Antibody variants against a helical site on a chorismate mutase domain

How does an antibody grip a helical surface where charged side chains lie among hydrophobic ones? Lysine, arginine and glutamate need water or a polar partner at their tips, while their carbon stems and nonpolar neighbours favor burial. That was the problem posed by this site on a chorismate mutase domain-containing protein from Loigolactobacillus.

The target sequence was: MLEAQRQEINQIDTQLTALFERRLAIAKEIASQKYQQQLPLTDVTREHQVIKQQCAQLKDPQLAPYLTDWYRSTMLLTKQYQAHVIQKLQHHSSIK

The starting antibody Fv was: VH: QVQLVQSGAEVKKPGASVKVSCKAFGYGFILFGIHWVRQAPGQGLEWVGWINPESGETNYAQKFQGRVTMTRDTSISTAYMELSRLRSDDTAVYYCARDLLGFGKPSAAEYWGQGTMVTVSS VL: DIQMTQSPSSVSASVGDRVTIACRASQSIGRNLNWYQQRPGKAPQLLIYAAALLHSGVPSRFSGSGSGTDFTLTINSLQPEDFATYYCQQSYSGRLTFGGGTKLEIK

In silico complex, binder last:
């Protein structure tokens, strides 16, 4: 019976959406600080450390390849969003 | 080190207007909305409105429509709230607060200013 | 506007107690509910957003639950610093509204 499984997935997805929004709000904050400090956006060492740390928390280690891919995709879209944030900050500076 | 610093206390007579400022530090001012919330002495919190500093778009609580104007000056990272036709029941501490999520619609008040006491008396 | 009703309006409790505060919305707001703490003489602080997500730095003894119209804030092991007034707030509409507050006092 898929009704109960679909209900639970929907509840999980609601929480994921809220966490996604907050994660990107924090990413926006980070981008702003890097822009102000003229720091590069990409931090490959940090990205590897995050993936390593999160995979180490898995109770089912067979999920590690999927979680790794999930974080790599998430980090890629996060950097795309951060680039957009930096473009907004650059435009704001030039029209002042 | 996000910080919101508000202008000093104001004493006003009924019928006057007040303009409270909120200067933002430590983040990109246009990236997060600003809430305004007030609290009368001994009373609860009351949401006044919100402004998107990038676009200037505002949402006001229905109670304040026609009396409140929220503006900002992006060149000095400062938001403003002006309340007109003051009456004694507008006596309150007025807070500004940075929105949790940023763009779009208001969500939650994350970082709060120190508050500005506005006293309205004859 | 969406009305938010908190209960109780005040509660007395001892350090170590479990305290539960209720908040009800006049219409369904999904999970668009925030909780704030305000200590006497201080600005409010965000505790919980999206009904159940703890804001950064908030101790794990705080938890939120609920969806739709009925929401709960729980403090599992009350500490001396938790004596404050607690407010819920809906963020479903573009015109946010607070509950009336719940004052938590030490017994």
């Amino acid at each position: 019976m898929l009704e109960a499984q679909r209900q639970e997935i929907n509840q999980i997805d609601t929480q994921l959406t809220a966490l996604f929004e907050r994660r990107l709000a924090i990413a926006k904050e980070i981008a702003s600080q890097k822009y102000q400090q003229q720091l590069p956006l990409t931090d490959v060492t940090r990205e590897h450390q995050v993936i390593k740390q999160q995979c180490a928390q898995l109770k089912d280690p067979q999920l590690a390849p999927y979680l790794t891919d999930w974080y790599r995709s998430t980090m890629l879209l996060t950097k795309q969003y951060q680039a957009h944030v930096i473009q907004k900050l650059q435009h704001h500076s030039s029209i002042k | 080190q996000v910080q919101l610093v508000q202008s000093g206390a104001e004493v006003k007579k009924p019928g006057a207007s007040v303009k409270v400022s909120c200067k933002a530090f430590g983040y990109g001012f246009i990236l997060f909305g600003i809430h305004w919330v007030r609290q009368a002495p001994g009373q609860g919190l009351e949401w006044v409105g919100w402004i998107n500093p990038e676009s200037g778009e505002t949402n006001y609580a229905q109670k304040f429509q026609g009396r409140v104007t929220m503006t900002r000056d992006t060149s000095i990272s400062t938001a403003y709230m002006e309340l007109s036709r003051l009456r004694s029941d507008d006596t309150a501490v007025y807070y500004c607060a940075r929105d949790l999520l940023g763009f779009g619609k208001p969500s939650a008040a994350e970082y709060w200013g120190q508050g500005t006491m506005v006293t309205v008396s004859s | 506007d969406i009305q938010m009703t908190q209960s109780p309006s005040s509660v007395s409790a001892s350090v170590g107690d479990r305290v539960t505060i209720a908040c009800r919305a006049s219409q369904s707001i999904g999970r668009n509910l925030n909780w704030y703490q305000q200590r006497p003489g201080k600005a409010p602080q965000l505790l919980i957003y999206a009904a159940a997500l703890l804001h950064s730095g908030v101790p794990s003894r705080f938890s939120g639950s609920g969806s739709g119209t009925d929401f709960t804030l729980t403090i599992n092991s009350l500490q001396p610093e938790d004596f404050a007034t607690y407010y819920c707030q809906q963020s479903y509409s573009g015109r946010l509204t607070f509950g009336g507050g719940t004052k938590l006092e030490i017994k």

Every gain, loss or tie in binding was assessed by computation, and the structures were likewise computed, not measured. HC and LC mark the antibody's heavy and light chains, each numbered sequentially.

The first design changed HC phenylalanine 32 to tryptophan and HC leucine 100 to lysine. The phenylalanine lay against target Lys28, while the leucine touched target Arg22 and made a backbone hydrogen bond to it. Predicted binding stayed about the same. Tryptophan also reached target Glu29 and Ser32, but lysine found no steady partner and the salt bridge from HC Glu110 to target Arg22 disappeared, so gains may have offset losses.

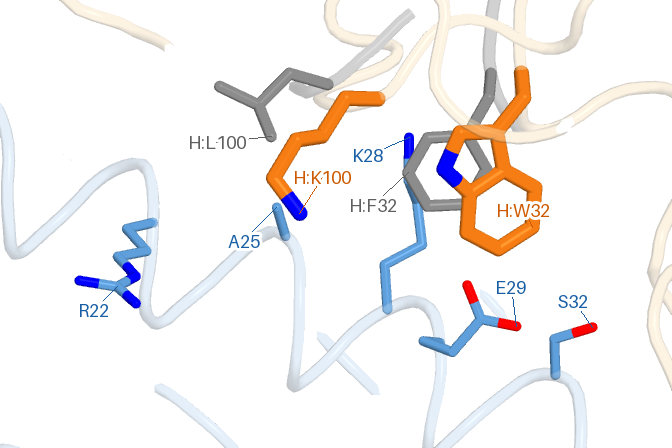
HC phenylalanine 32 to tryptophan and leucine 100 to lysine near target Arg22, Lys28 and Glu29, with old side chains gray, new ones orange and target residues blue. In every panel, a dashed line is a polar contact in that particular model; the discussion ignores those that don't recur across predictions.

Next came LC serine 56 to threonine, at a position with no stable target contact. The modelled interaction was essentially unchanged. Threonine only grazed target Arg22, probably too lightly to matter.

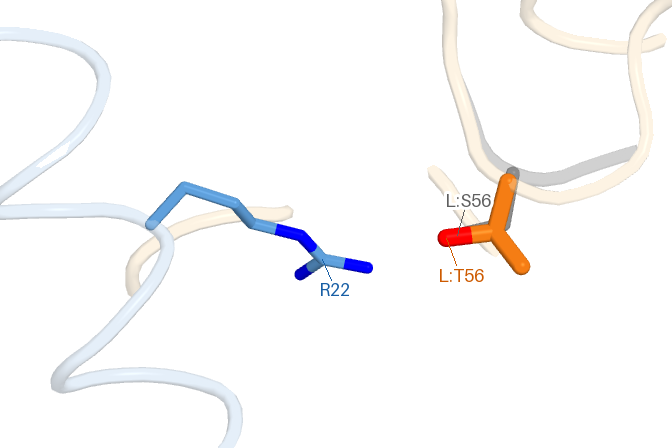
LC serine 56 to threonine, beside target Arg22.

Another design combined HC leucine 31 to histidine with HC phenylalanine 32 to valine. Both original residues rested on target Lys28, and the leucine added a backbone hydrogen bond there and contacts with target Val85 and Leu89. This pair was expected to reduce affinity sharply. No reliable pose emerged, so contacts could not explain the loss or assign it to either mutation.

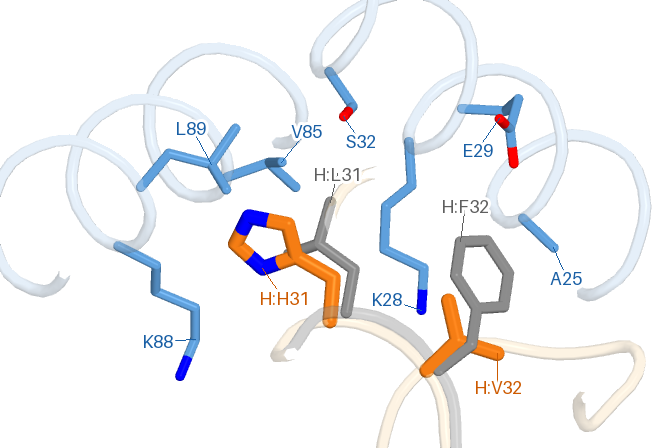
HC leucine 31 to histidine and phenylalanine 32 to valine, overlaid on the earlier pose near target Lys28, Val85 and Leu89.

HC glycine 102 to glutamate added a side chain where the antibody had just brushed target Lys28. Predicted affinity held level. Glutamate formed a hydrogen bond to target Tyr81, perhaps only repaying the cost of drawing a charge away from water.

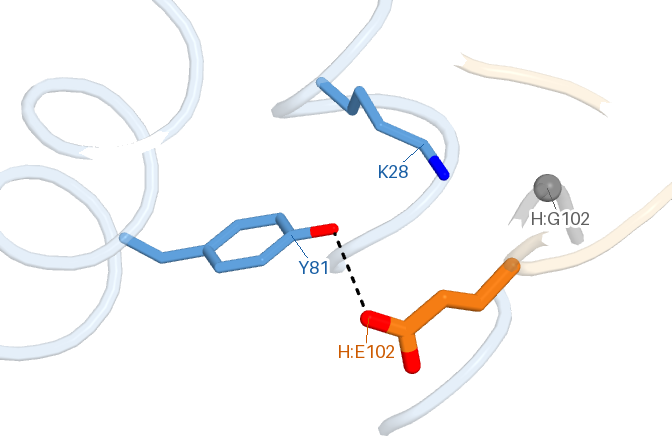
HC glycine 102 to glutamate, with target Lys28 and Tyr81.

HC leucine 31 to aspartate was then paired with HC arginine 98 to lysine. The leucine sat against target Lys28, Val85 and Leu89, and the arginine formed a salt bridge with target Glu29 near the like charge of target Arg22. The modelled interaction became far weaker, and the antibody could not be placed with confidence. A carboxylate facing hydrophobic residues was a plausible cause, although the lysine may have contributed.

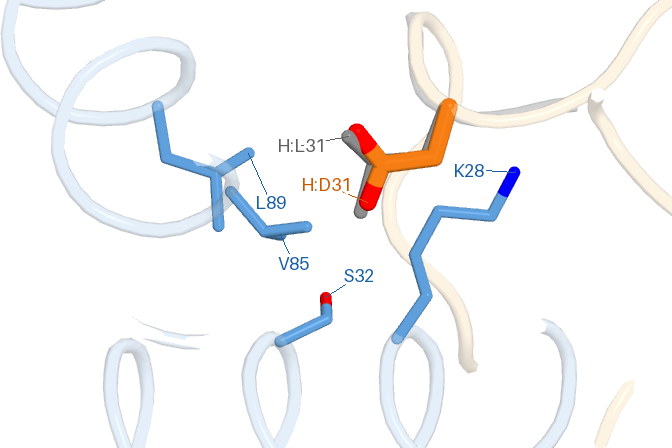
HC leucine 31 to aspartate, overlaid on the earlier pose near target Lys28, Val85 and Leu89.

Still working from the start, the next design changed HC leucine 100 to glycine and LC arginine 31 to glycine, removing side chains that touched target Arg22 and Thr14, respectively. The modelled interaction got stronger, and this became the current lead. HC Gly100 kept the backbone bond to Arg22, while LC Gly31 made no steady contact. HC Gly102 gained a backbone hydrogen bond to target Lys28, and HC Phe103 settled against target Leu24 and Ala25. The HC loop may have seated better, but neither mutation was tested alone.

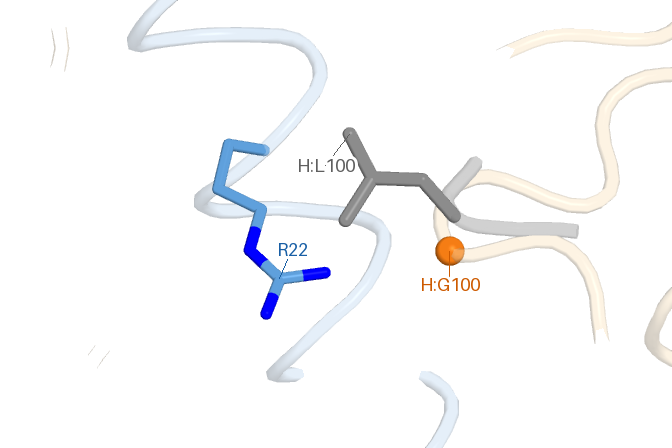
HC leucine 100 to glycine, beside target Arg22.

On that background came HC glycine 28 to phenylalanine, in the first HC binding loop, where glycine made a backbone hydrogen bond to target Ser32. The mutation was expected to enhance affinity and was carried forward. In place of that bond, the ring contacted target Ser32, Tyr35, Gln36 and Leu89, probably burying surface that glycine had left open.

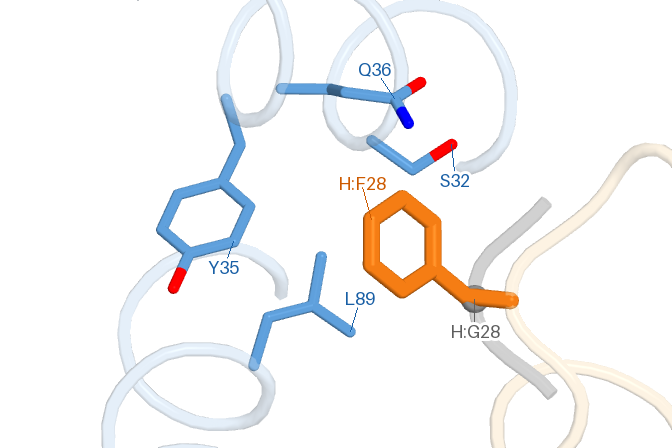
HC glycine 28 to phenylalanine, among target Ser32, Tyr35, Gln36 and Leu89.

HC leucine 101 to valine was tried with LC tyrosine 49 to phenylalanine. The leucine touched target Glu21 and Arg22, and the framework tyrosine also met Arg22. Predicted binding weakened relative to the current lead. Phenylalanine preserved its contact, but valine reached only Glu21, and the bond from HC Gly102 to target Lys28 was among other losses. The shorter, branched residue may have unsettled the loop, though the missing hydroxyl could also have mattered.

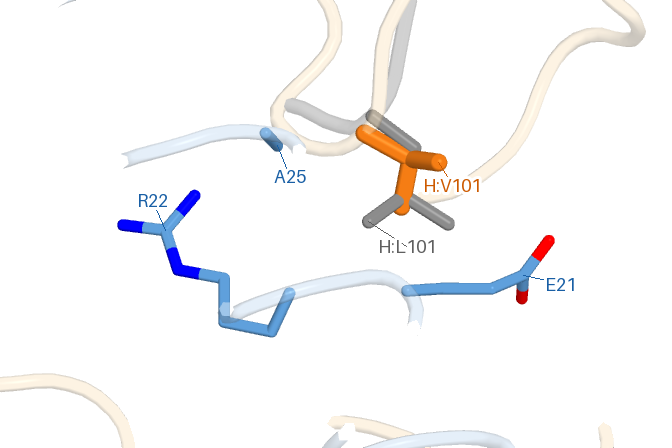
HC leucine 101 to valine, with target Glu21, Arg22 and Ala25.

HC phenylalanine 28 to asparagine replaced the ring spanning target Ser32, Tyr35, Gln36 and Leu89. The result was a weaker modelled interaction. Asparagine merely skimmed Ser32 and Leu89, suggesting that a small amide could not cover this patch.

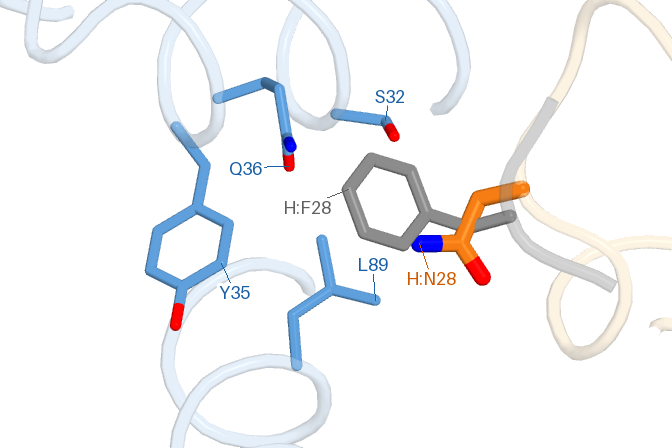
HC phenylalanine 28 to asparagine, near target Ser32, Tyr35, Gln36 and Leu89.

HC phenylalanine 28 to tyrosine altered the same ring on the same patch. Expected affinity was about equal, and the current lead kept phenylalanine. Tyrosine touched the same residues, its hydroxyl apparently adding little.

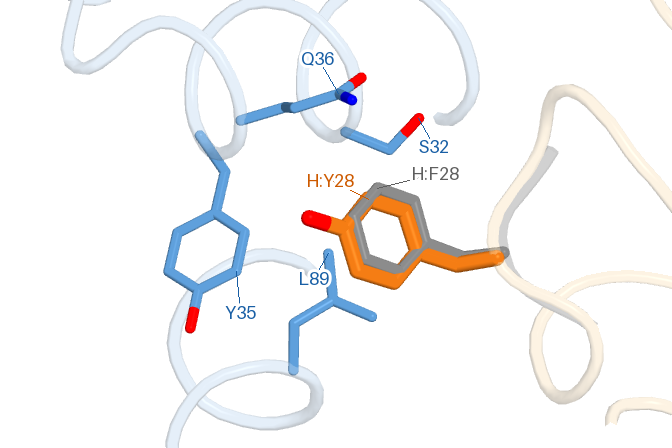
HC phenylalanine 28 to tyrosine, near target Ser32, Tyr35, Gln36 and Leu89.

HC leucine 31 to phenylalanine enlarged the residue lying against target Lys28, Val85 and Leu89. Predicted affinity fell steeply. The ring kept those contacts and added target Lys88, but HC Ile30 and Glu54 lost their packing against that lysine, and HC Phe28 left target Tyr35. The extra bulk seemed to displace its neighbours.

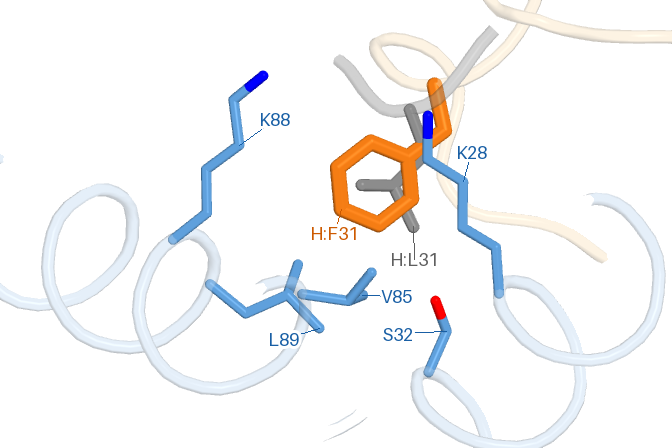
HC leucine 31 to phenylalanine, with target Lys28, Val85, Lys88 and Leu89.

In the third HC binding loop, glycine 100 to tyrosine accompanied phenylalanine 103 to isoleucine. The glycine made a backbone bond to target Arg22, and the phenylalanine touched target Glu21, Leu24, Ala25 and Tyr81. Together the mutations strengthened the modelled interaction, and both entered the current lead. Tyrosine kept the bond and lay against Arg22, whereas isoleucine only brushed target Lys88 and HC Gly102 lost its bond to target Lys28. An aromatic ring beside arginine's positive charge may have outweighed those losses, although the mutations were not separated.

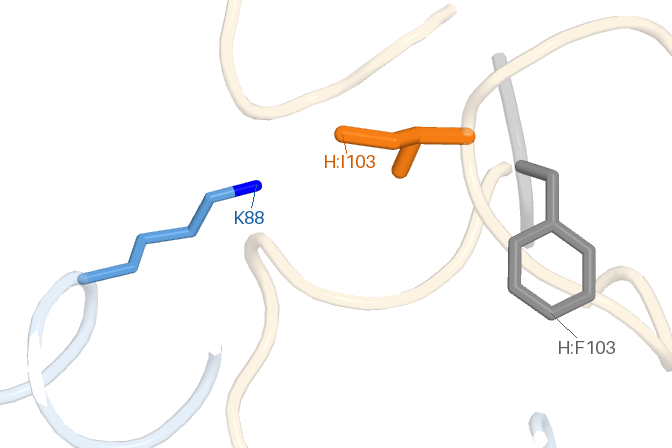
HC phenylalanine 103 to isoleucine near target Lys88, with the previous antibody overlaid on the new pose.

HC phenylalanine 28 to tyrosine then returned alongside HC tyrosine 100 to leucine. The old rings covered the target's Tyr35 patch and Arg22, respectively. A large drop in affinity was predicted. Both replacements kept those contacts, and LC Leu53 gained one with target Ala18, so the contacts did not explain the drop. Since tyrosine at HC 28 had been tolerated earlier, suspicion fell on losing the aromatic ring at HC 100.

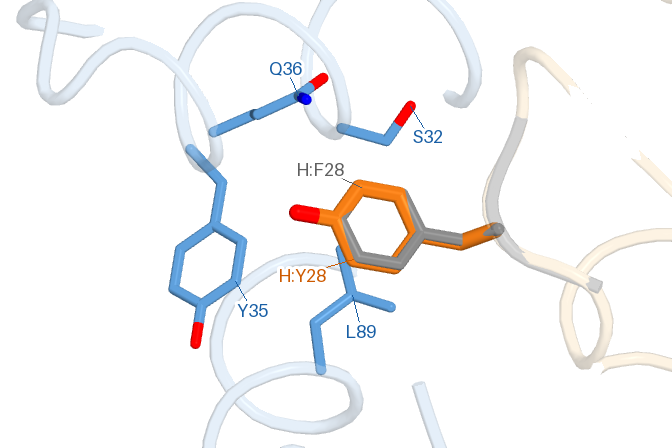
HC phenylalanine 28 to tyrosine, among target Ser32, Tyr35, Gln36 and Leu89.

HC leucine 31 to threonine shortened the side chain touching target Lys28, Val85 and Leu89. The modelled interaction got much weaker. Threonine held on to Lys28 but reached neither Val85 nor Leu89, probably leaving that hydrophobic surface poorly covered.

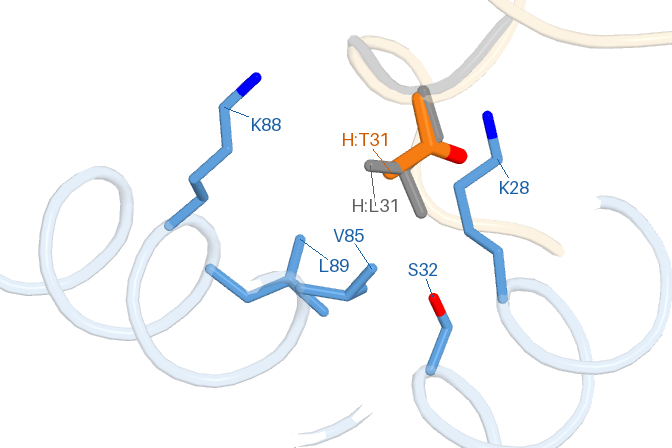
HC leucine 31 to threonine, with target Lys28, Val85 and Leu89.

HC tyrosine 100 to tryptophan was combined with HC isoleucine 103 to threonine. The tyrosine lay on target Arg22, and the isoleucine scarcely met target Lys88. Predicted binding hardly moved, so the current lead stood. Tryptophan retained the packing and backbone bond, though LC Tyr49 lost touch with Arg22, and threonine had no steady partner. This suggested that another aromatic could serve at HC 100 and that HC 103 contributed little here.

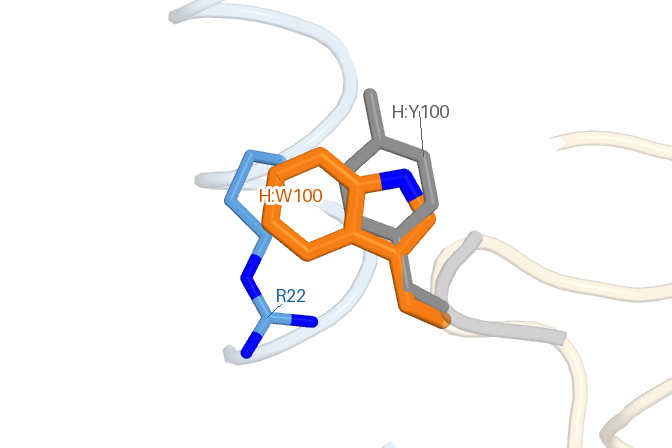
HC tyrosine 100 to tryptophan, beside target Arg22.

HC glutamate 54 to tyrosine, in the second HC binding loop, replaced a residue that leaned on target Lys88 and formed a salt bridge with it. The mutation was expected to reduce affinity. Tyrosine still touched the lysine, but the charge pairing was gone, a likely reason for the loss. HC Leu101 also slipped off target Arg22.

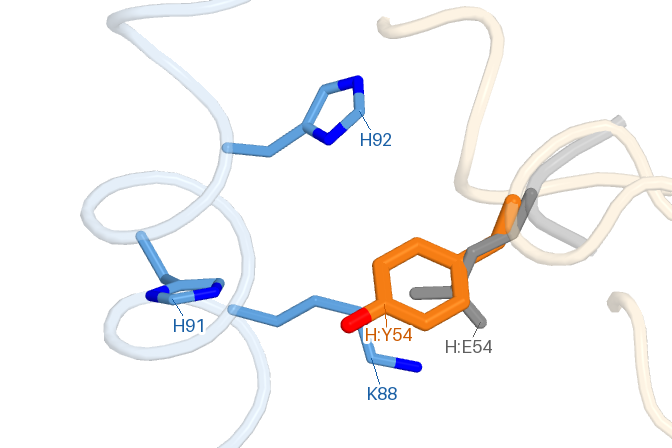
HC glutamate 54 to tyrosine, with target Lys88, His91 and His92.

The best design overall carried HC glycine 28 to phenylalanine, HC leucine 100 to tyrosine, HC phenylalanine 103 to isoleucine and LC arginine 31 to glycine. Its interface was confidently modelled, and its predicted binding was far stronger than that of the start.

Its sequence was: VH: QVQLVQSGAEVKKPGASVKVSCKAFGYFFILFGIHWVRQAPGQGLEWVGWINPESGETNYAQKFQGRVTMTRDTSISTAYMELSRLRSDDTAVYYCARDYLGIGKPSAAEYWGQGTMVTVSS VL: DIQMTQSPSSVSASVGDRVTIACRASQSIGGNLNWYQQRPGKAPQLLIYAAALLHSGVPSRFSGSGSGTDFTLTINSLQPEDFATYYCQQSYSGRLTFGGGTKLEIK

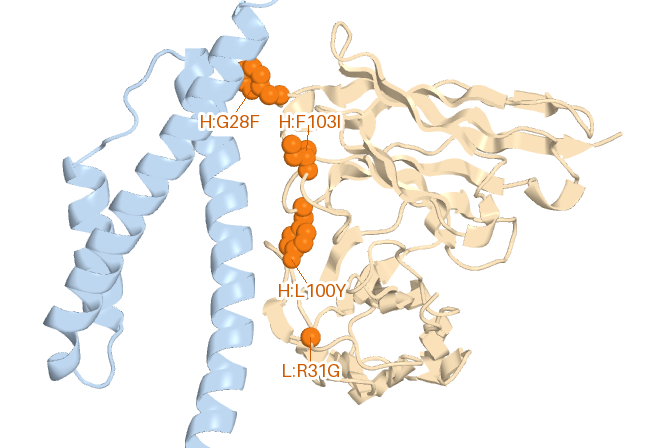
The final complex, with the target pale blue, the antibody pale orange and side chains that differ from the start as orange spheres.

What, then, did this target want from a binder? The predictions favored an interface carried mainly by the HC. They favored phenylalanine or tyrosine at HC 28 across target Ser32, Tyr35, Gln36 and Leu89, leucine at HC 31 against target Lys28, Val85 and Leu89, and, on the evidence of paired mutations, tyrosine or tryptophan at HC 100 beside target Arg22. Around these, HC Glu54, Arg98 and Glu110 paired with target Lys88, Glu29 and Arg22, respectively, while HC 102, HC 103 and LC 56 appeared more permissive.

The predictions disfavored every design that replaced HC Leu31, whether with something larger, smaller or charged. They also argued against a small polar residue at HC 28, losing the acid at HC 54, trimming HC Leu101 and LC Tyr49 together, and probably leucine at HC 100.